# Side-chain requirements for a nanobody against a Halobellus helix-hairpin-helix domain

A surface rich in carboxylates and amides poses a chemical problem: its groups are already well solvated, and a binder must replace the water it displaces with well-placed partners. The site studied here, on a helix-hairpin-helix domain-containing protein from Halobellus, was such a surface, largely helical and acidic. Nothing was measured in a laboratory; every structure and outcome was a computational prediction.

Target sequence: MTDAESDPAEQEIEGISGLGPTYNDRLAAAGIDTLGSLADSDPTDIAAAANVTENKAQDWIDRANELVREQRSTT

Starting nanobody: QVQLQESGGGLVQAGGSLRLSCAVSGIPASYAITYWYRQAPGKQRELVAIIASYYSTRYADSAKGRFTISRDNTKNTVYLQMDNLKPEDTAVYYCNAFARLRDYWGQGTQVTVSS

In silico complex, binder last:
Amino acid sequence: MTDAESDPAEQEIEGISGLGPTYNDRLAAAGIDTLGSLADSDPTDIAAAANVTENKAQDWIDRANELVREQRSTT
Amino acid sequence: QVQLQESGGGLVQAGGSLRLSCAVSGIPASYAITYWYRQAPGKQRELVAIIASYYSTRYADSAKGRFTISRDNTKNTVYLQMDNLKPEDTAVYYCNAFARLRDYWGQGTQVTVSS
């Protein structure tokens, strides 16, 4: 048992809209496989790793931040 | 390092308009999800509007049709355009940015709407 299991930042990035298996695999190959790691990323790095535009990368980063914030604030 | 500075508040007659600004420093404003909140004396702070980097906007029921949130990336500033103001809009307005798993808050700007 670890306290990390309850940290929403440790959740997988699956379920982010528009981030399907192909993009998930590309990001995971770059070490970006949790909501926290995606949320704390530079959009330039994400765009390069997934071969998408920086705007798309920022959309994913925003969604990761939203998911972590929402889950942390449900008390 | 990241700082938010609100401005544009003041005294306005009912029916008037104000534009609030939230100047963002330390990060590009497009990297953050930005919220406007307001708090009237003796009341709970309430959400007014949201803008995300993908330009999705959402509004509280009390703001819909009267308030518009927007962002100017060249000025690194988020705005709240407030039209048809009413005395019940009187409050301190706060901008809040969420980025990189952290909350950042401005110090607030007073809006006072007289009849």
């Amino acid at each position: 048992m670890t306290d990390a299991e309850s940290d929403p930042a440790e959740q997988e990035i699956e379920g982010i809209s528009g981030l399907g298996p192909t993009y998930n695999d590309r990001l995971a190959a770059a070490g970006i496989d949790t909501l926290g790691s995606l949320a704390d990323s530079d959009p330039t790095d994400i765009a390069a790793a997934a071969n998408v535009t920086e705007n798309k990368a920022q959309d994913w980063i925003d969604r990761a931040n939203e998911l972590v914030r929402e889950q942390r604030s449900t008390t | 390092q990241v700082q938010l500075q609100e401005s544009g508040g003041g005294l306005v007659q009912a029916g008037g308009s104000l534009r609030l600004s939230c100047a963002v420093s330390g990060i590009p404003a497009s990297y953050a999800i930005t919220y406007w909140y307001r708090q009237a004396p003796g009341k709970q702070r309430e959400l007014v509007a949201i803008i995300a980097s993908y330009y999705s906007t959402r509004y509280a029921d009390s703001a819909k049709g009267r308030f518009t949130i927007s962002r100017d990336n060249t000025k690194n500033t988020v705005y709240l355009q407030m039209d048809n103001l009413k005395p019940e809009d009187t409050a301190v307005y706060y901008c809040n940015a969420f980025a990189r798993l952290r909350d950042y808050w401005g110090q607030g700007t007073q809006v006072t709407v007289s009849s």

Residues were numbered sequentially along each chain, without an antibody numbering scheme. Initially, the binder's CDR1 placed Tyr31 against target Pro43 and Ile33 against target Asp62 and Glu66, while Ser53 in CDR2 met target Gln58 and Asp62. CDR3 reached from target Gly36, Ala39 and Asp40 to Asn65, Val68 and Arg69. Each mutant was built on the running best, and only improvements were carried forward.

## 1. Y31R+L101S

With Y31R+L101S in place, the binder was predicted to underperform the starting design by a wide margin. Binder Tyr31 had rested on target Pro43, and Leu101 in CDR3 had covered target Gly36, Ala39 and Val68. The mutant could not be placed reliably on the target. Serine was plausibly too small and polar for that nonpolar patch, although the mutations were not separated.

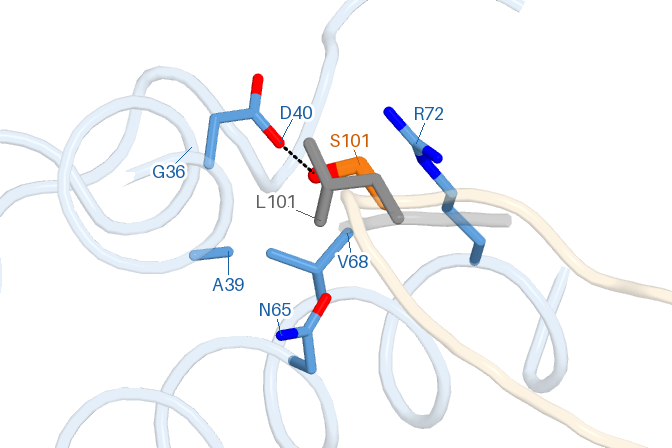
L101S, with the old side chain in gray, the new one in orange, and target Gly36, Ala39, Asp40, Asn65, Val68 and Arg72 in blue. These views use one predicted model apiece and draw its polar contacts as dashes; the text goes by what most predictions agree on, which may be fewer bonds.

## 2. Y35D+Y54W

Predicted binding after Y35D+Y54W was much weaker. In CDR1, Asp35 formed a salt bridge to target Arg69 in place of the tyrosine's packing and hydrogen bond. In CDR2, Tyr54 had grazed target Asp59 and Asp62, whereas Trp54 lay against target Arg63 and Glu66. Binder Tyr31 and Ser53 lost backbone hydrogen bonds and binder Ile33 left target Asp62, suggesting a costly shift in the binder's position.

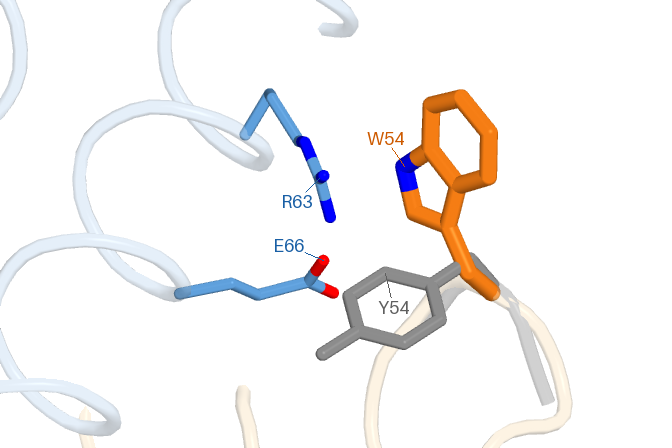
Y54W near target Arg63 and Glu66, with the old binder superimposed on the new pose.

## 3. Y31D+Y54A

For binding to the target, Y31D+Y54A was predicted to be very harmful. Binder Asp31 kept neither the packing against target Pro43 nor the backbone hydrogen bond to target Gln58, while binder Ala54, like the tyrosine, made only glancing contact. An added carboxylate may have been repelled by this acidic surface, but the loss of either ring could also have mattered.

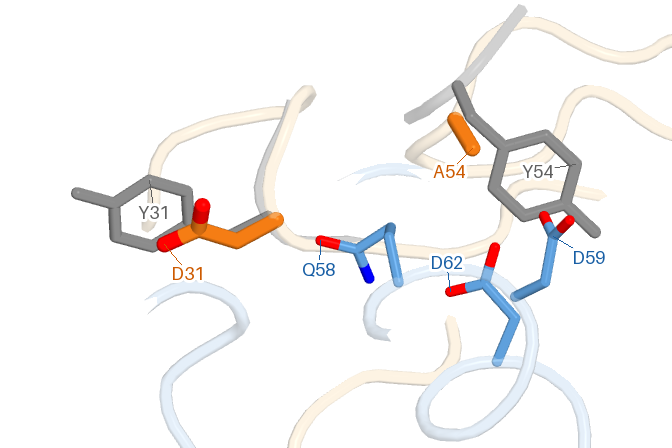
Y31D+Y54A near target Gln58, Asp59 and Asp62, with the old binder superimposed on the new pose.

## 4. D103Q

With D103Q in place, the binder was predicted to underperform the running best. The salt bridge from Asp103 in CDR3 to target Arg69 became a hydrogen bond. Glutamine is neutral and longer, and either difference may have outweighed a new salt bridge between binder Arg100 and target Asp40.

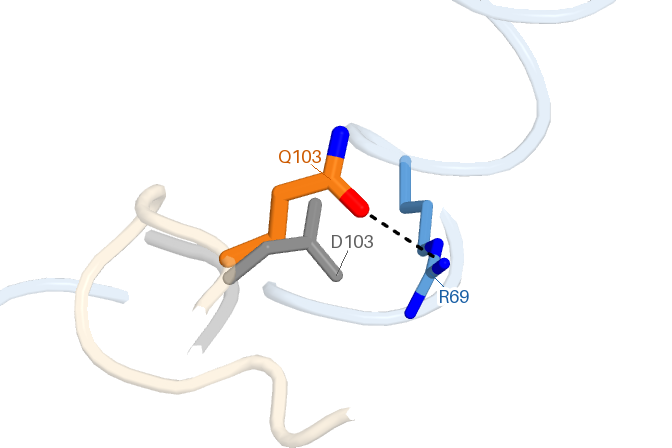
D103Q beside target Arg69.

## 5. I33H

Modelled binding after I33H was much weaker. Binder Ile33 had nestled against target Asp62 and Glu66, and no dependable arrangement of the complex emerged with histidine. A flat, polar ring presumably fitted poorly where a branched aliphatic group had sat.

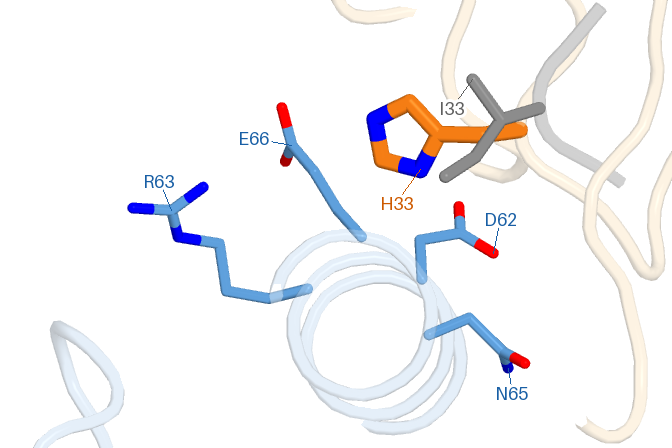
I33H with target Asp62, Arg63, Asn65 and Glu66.

## 6. Y31K

For binding to the target, Y31K was computed to be harmful. Binder Lys31 only brushed target Asp42, Pro43 and Gln58, giving up the tyrosine's packing and backbone hydrogen bond. Although binder Arg100 gained a salt bridge to target Asp40, positive charge at position 31 apparently could not replace close contact with the proline.

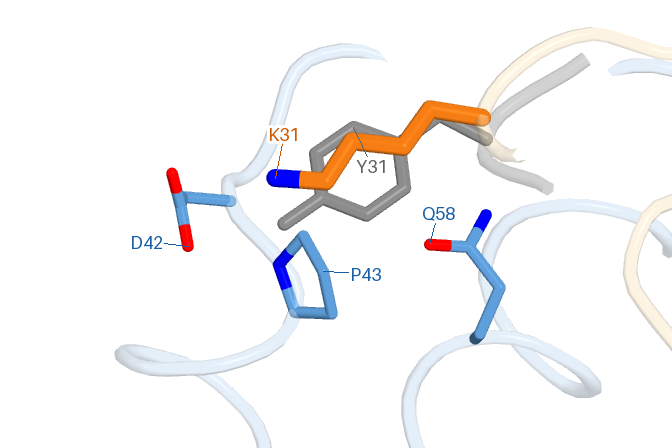
Y31K near target Asp42, Pro43 and Gln58.

## 7. Y31F

With Y31F in place, the binder roughly matched the running best in the predictions. Binder Phe31 still rested on target Pro43, suggesting that the hydroxyl was dispensable. The backbone hydrogen bond to target Gln58 disappeared, perhaps offset by new polar contacts from binder Ser53 and Arg100 to target Asp59 and Asp40, respectively. The starting design was retained.

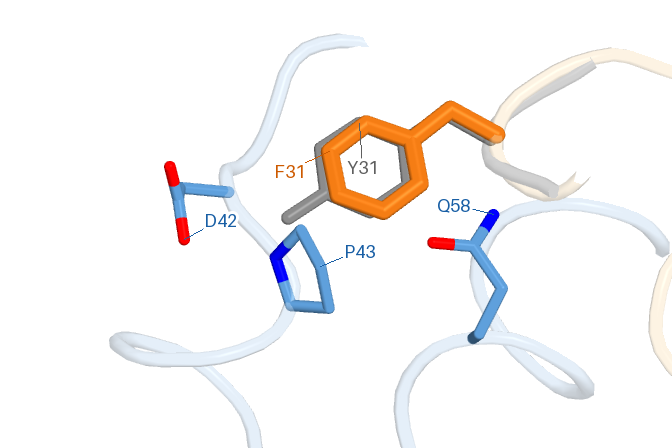
Y31F near target Asp42, Pro43 and Gln58.

## 8. Y31R+F98L

Predicted binding after Y31R+F98L was stronger, and this mutant became the running best. Binder Arg31 maintained packing against target Pro43 and added a salt bridge to target Asp42, a dual role suited to its long chain and flat, charged tip. Leu98 in CDR3 contacted target Asn65 and Arg69, as phenylalanine had. Binder Ser53, Tyr55 and Arg100 also gained contacts. Neither mutation could be credited alone, but the result pointed to L101S as the likelier liability in the first mutant.

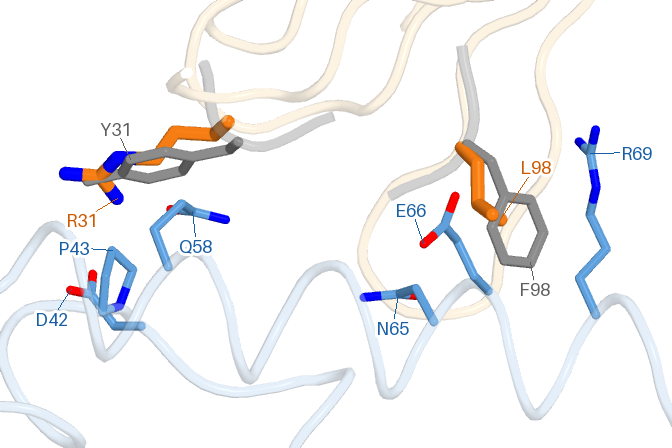
Y31R+F98L with target Asp42, Pro43, Gln58, Asn65, Glu66 and Arg69.

## 9. Y54F

For predicted binding, Y54F was essentially inconsequential. Binder Tyr54 had by now settled against target Asn55 and Gln58, and phenylalanine kept only the former contact. The hydroxyl seemed to contribute little in this arrangement.

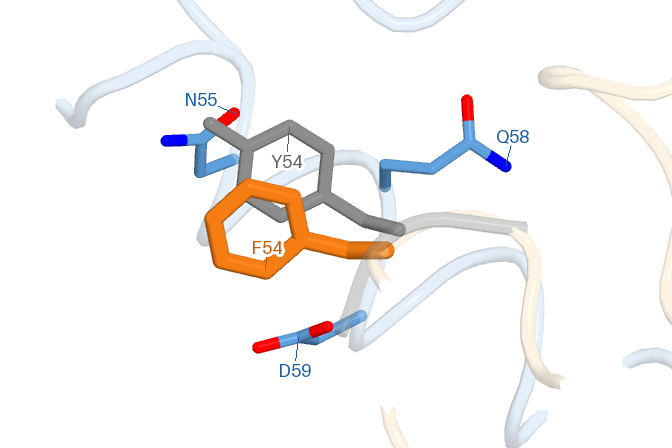
Y54F beside target Asn55, Gln58 and Asp59.

## 10. D103N

With D103N in place, the binder was expected to perform about as well as the running best. Binder Asn103 hydrogen-bonded to target Arg69 in place of the salt bridge, and binder Tyr55 left target Asn55. The contrast with D103Q suggested that length mattered more than charge here, although the two were tested in different backgrounds.

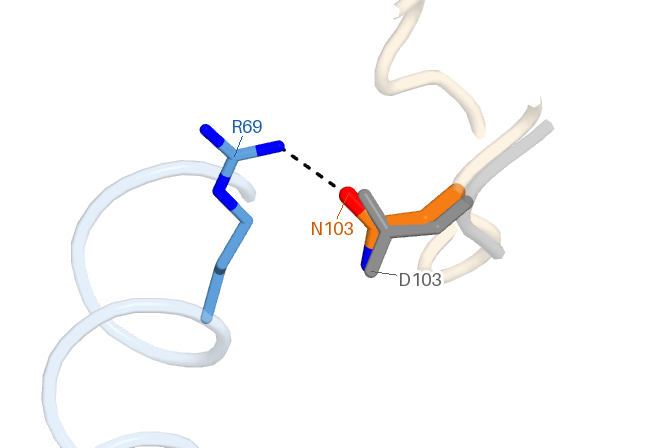
D103N beside target Arg69.

## 11. A99F

Computed binding after A99F was stronger, and the mutation was carried forward with Y31R+F98L. Phe99 in CDR3 merely skimmed target Asn65, as alanine had, so its own contacts did not explain the gain. Elsewhere, binder Tyr54 gained packing and a hydrogen bond with target Asp59, binder Asp103 packed against target Arg69, and binder Tyr55 left target Asn55. An indirect effect on loop position was possible.

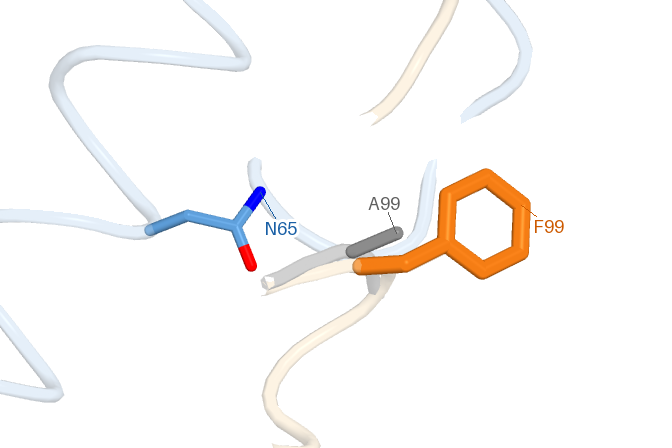
A99F near target Asn65.

## 12. I33H+Y35D

For binding to the target, I33H+Y35D was predicted to be severely harmful. Binder His33 hydrogen-bonded to target Glu66 but no longer packed against target Asp62. Binder Asp35 traded packing for a salt bridge with target Arg69, which also lost its hydrogen bond to binder Tyr37 and its packing with binder Asp103. Consistent with the earlier mutants bearing these changes, new polar bonds appeared to be poor substitutes for a close fit.

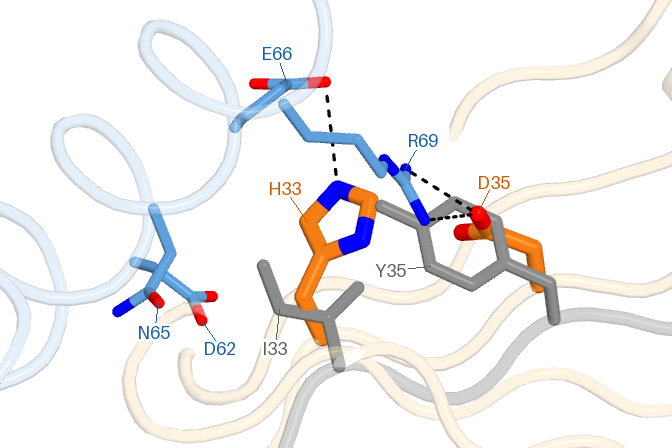
I33H+Y35D with target Asp62, Asn65, Glu66 and Arg69.

## 13. S53G+S56G

With S53G+S56G in CDR2, the modelled binder approximately matched the running best. Binder Gly53 lacked the serine's side-chain hydrogen bonds to target Gln58 and Asp62 but preserved the backbone bond to Asp62. Binder position 56 had no persistent contact before or after. New contacts between binder Arg31 and target Gln58 may have compensated for the missing hydroxyl.

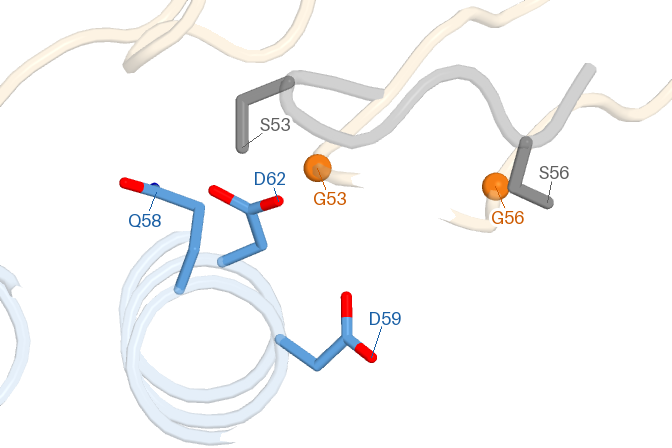
S53G+S56G near target Gln58, Asp59 and Asp62.

## 14. S53K

Predicted binding after S53K was far weaker. Binder Lys53 still leaned on target Gln58 but lost all the serine's hydrogen bonds, including the backbone bond to target Asp62, and formed no salt bridge. Binder Tyr54 also lost its hydrogen bond to target Asp59. Since glycine had been tolerated, lysine's bulk probably kept the backbone from approaching the helix.

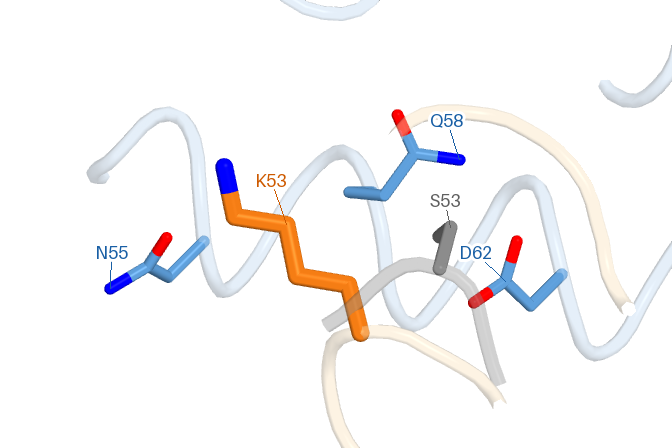
S53K with target Asn55, Gln58 and Asp62.

## 15. S30N

For binding to the target, S30N was predicted to be of little consequence. Ser30 in CDR1 had made no lasting contact, and asparagine scarcely reached target Gln58, as expected of a peripheral position. Binder Tyr54 switched from target Asp59 to Asn55 at no evident cost.

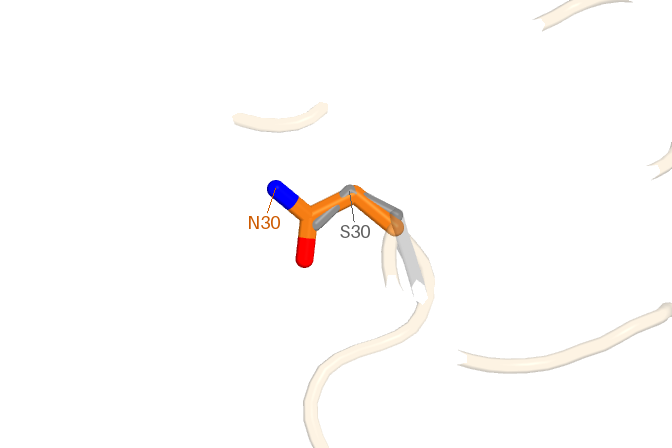
S30N, with no target residue near enough to be drawn.

## 16. N96G

With N96G in place, the binder was predicted to fall short of the running best. Asn96, at the base of CDR3, had hydrogen-bonded to target Arg69, whereas glycine made no stable contact. The arginine also lost its bond to framework Tyr37 of the binder. A new bond to binder Tyr35 apparently did not make up the difference.

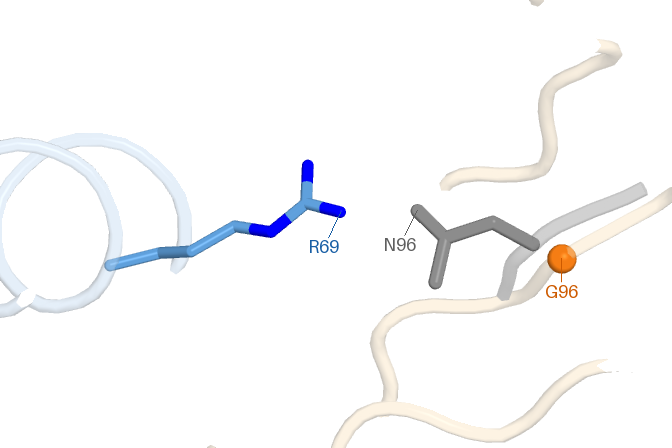
N96G near target Arg69.

## 17. R100Y

Modelled binding after R100Y was much weaker. Arg100 in CDR3 had held target Asp40 through a salt bridge, packing and a hydrogen bond to that residue's backbone, while its own backbone bonded to target Asn65. Tyrosine retained only the packing, and binder Ser53 and Tyr54 also lost hydrogen bonds. A neutral ring seemed unable to replace a cationic donor beside this aspartate.

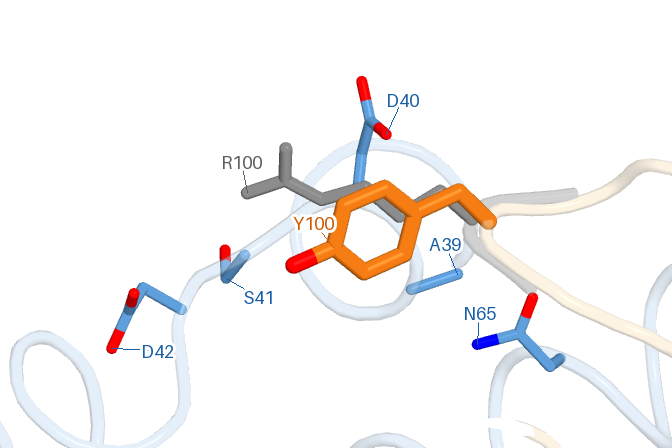
R100Y with target Ala39, Asp40, Ser41, Asp42 and Asn65.

## 18. I33K

For predicted binding, I33K was very harmful. Binder Lys33 kept the packing against target Asp62 and Glu66 and even formed a salt bridge to Glu66. However, binder Arg58 lost its own bridge to that glutamate, and binder Tyr37 and Ser53 lost hydrogen bonds while binder Tyr35 gained some. The lysine may simply have displaced an existing partner while paying a penalty for leaving water.

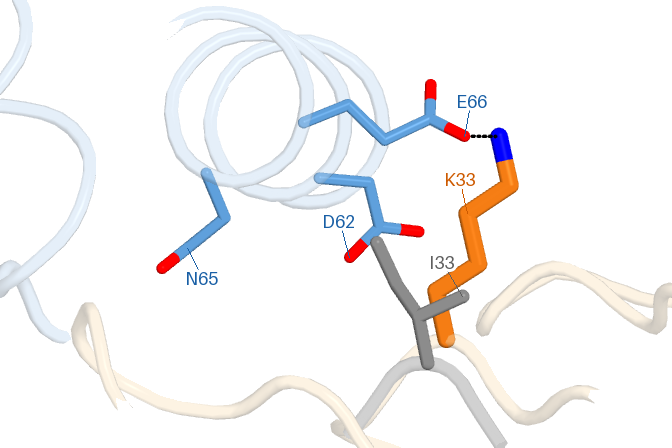
I33K with target Asp62, Asn65 and Glu66.

## 19. Y35F+R58Y

With Y35F+R58Y in place, the binder was computed to underperform the running best. Binder Phe35 still lay against target Arg69, but Tyr58 in CDR2 made no sustained contact where arginine had paired with target Glu66. Binder Tyr54 also lost its hydrogen bond to target Asp59. The missing salt bridge was a plausible cause, although neither mutation was tested alone.

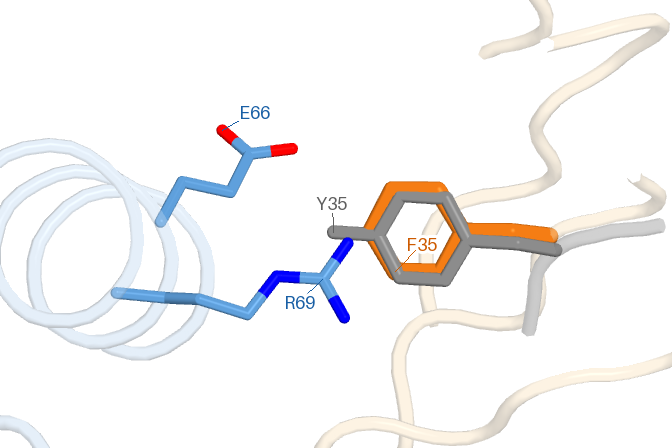
Y35F beside target Glu66 and Arg69.

## The final design and the preferences of the site

The best design overall carried Y31R+F98L+A99F. Its interface was modelled with confidence, and it was predicted to bind far better than the starting nanobody.

Final sequence: QVQLQESGGGLVQAGGSLRLSCAVSGIPASRAITYWYRQAPGKQRELVAIIASYYSTRYADSAKGRFTISRDNTKNTVYLQMDNLKPEDTAVYYCNALFRLRDYWGQGTQVTVSS

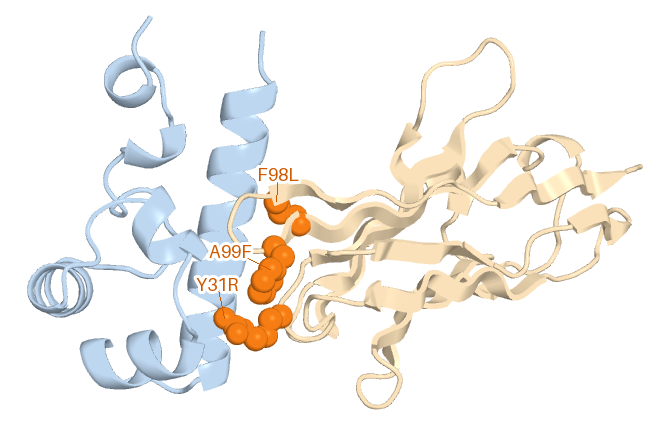
The final complex, with the target in pale blue, the binder in pale orange and the side chains that differ from the start as orange spheres.

The predictions favored positive charge at particular places: binder Arg100 against target Asp40 and, less certainly, binder Arg58 against target Glu66. Binder position 31 was best served by a side chain that packed against target Pro43, as tyrosine, phenylalanine and arginine did; the arginine's salt bridge to target Asp42 did not persist in the final model. Aliphatic residues were favored at binder Ile33, despite its acidic neighbours, and probably at binder Leu101, over target Gly36, Ala39 and Val68.

Around target Arg69, the preferred binder offered an aromatic ring at 35, hydrogen bonds from Tyr37 and Asn96, packing from Leu98 and a short acceptor, aspartate or asparagine, at 103. It also had phenylalanine at 99, which seemed to act indirectly, and a small residue at 53 whose backbone could reach target Asp62.

The predictions disfavored lysine at binder positions 31, 33 and 53, histidine at 33, glycine at 96, tyrosine at 100 and glutamine at 103. Aspartate at 31 or 35 and serine at 101 were also suspect, though tested only in pairs. On this acidic surface, added charge was favored only where close packing and the surrounding hydrogen bonds largely survived.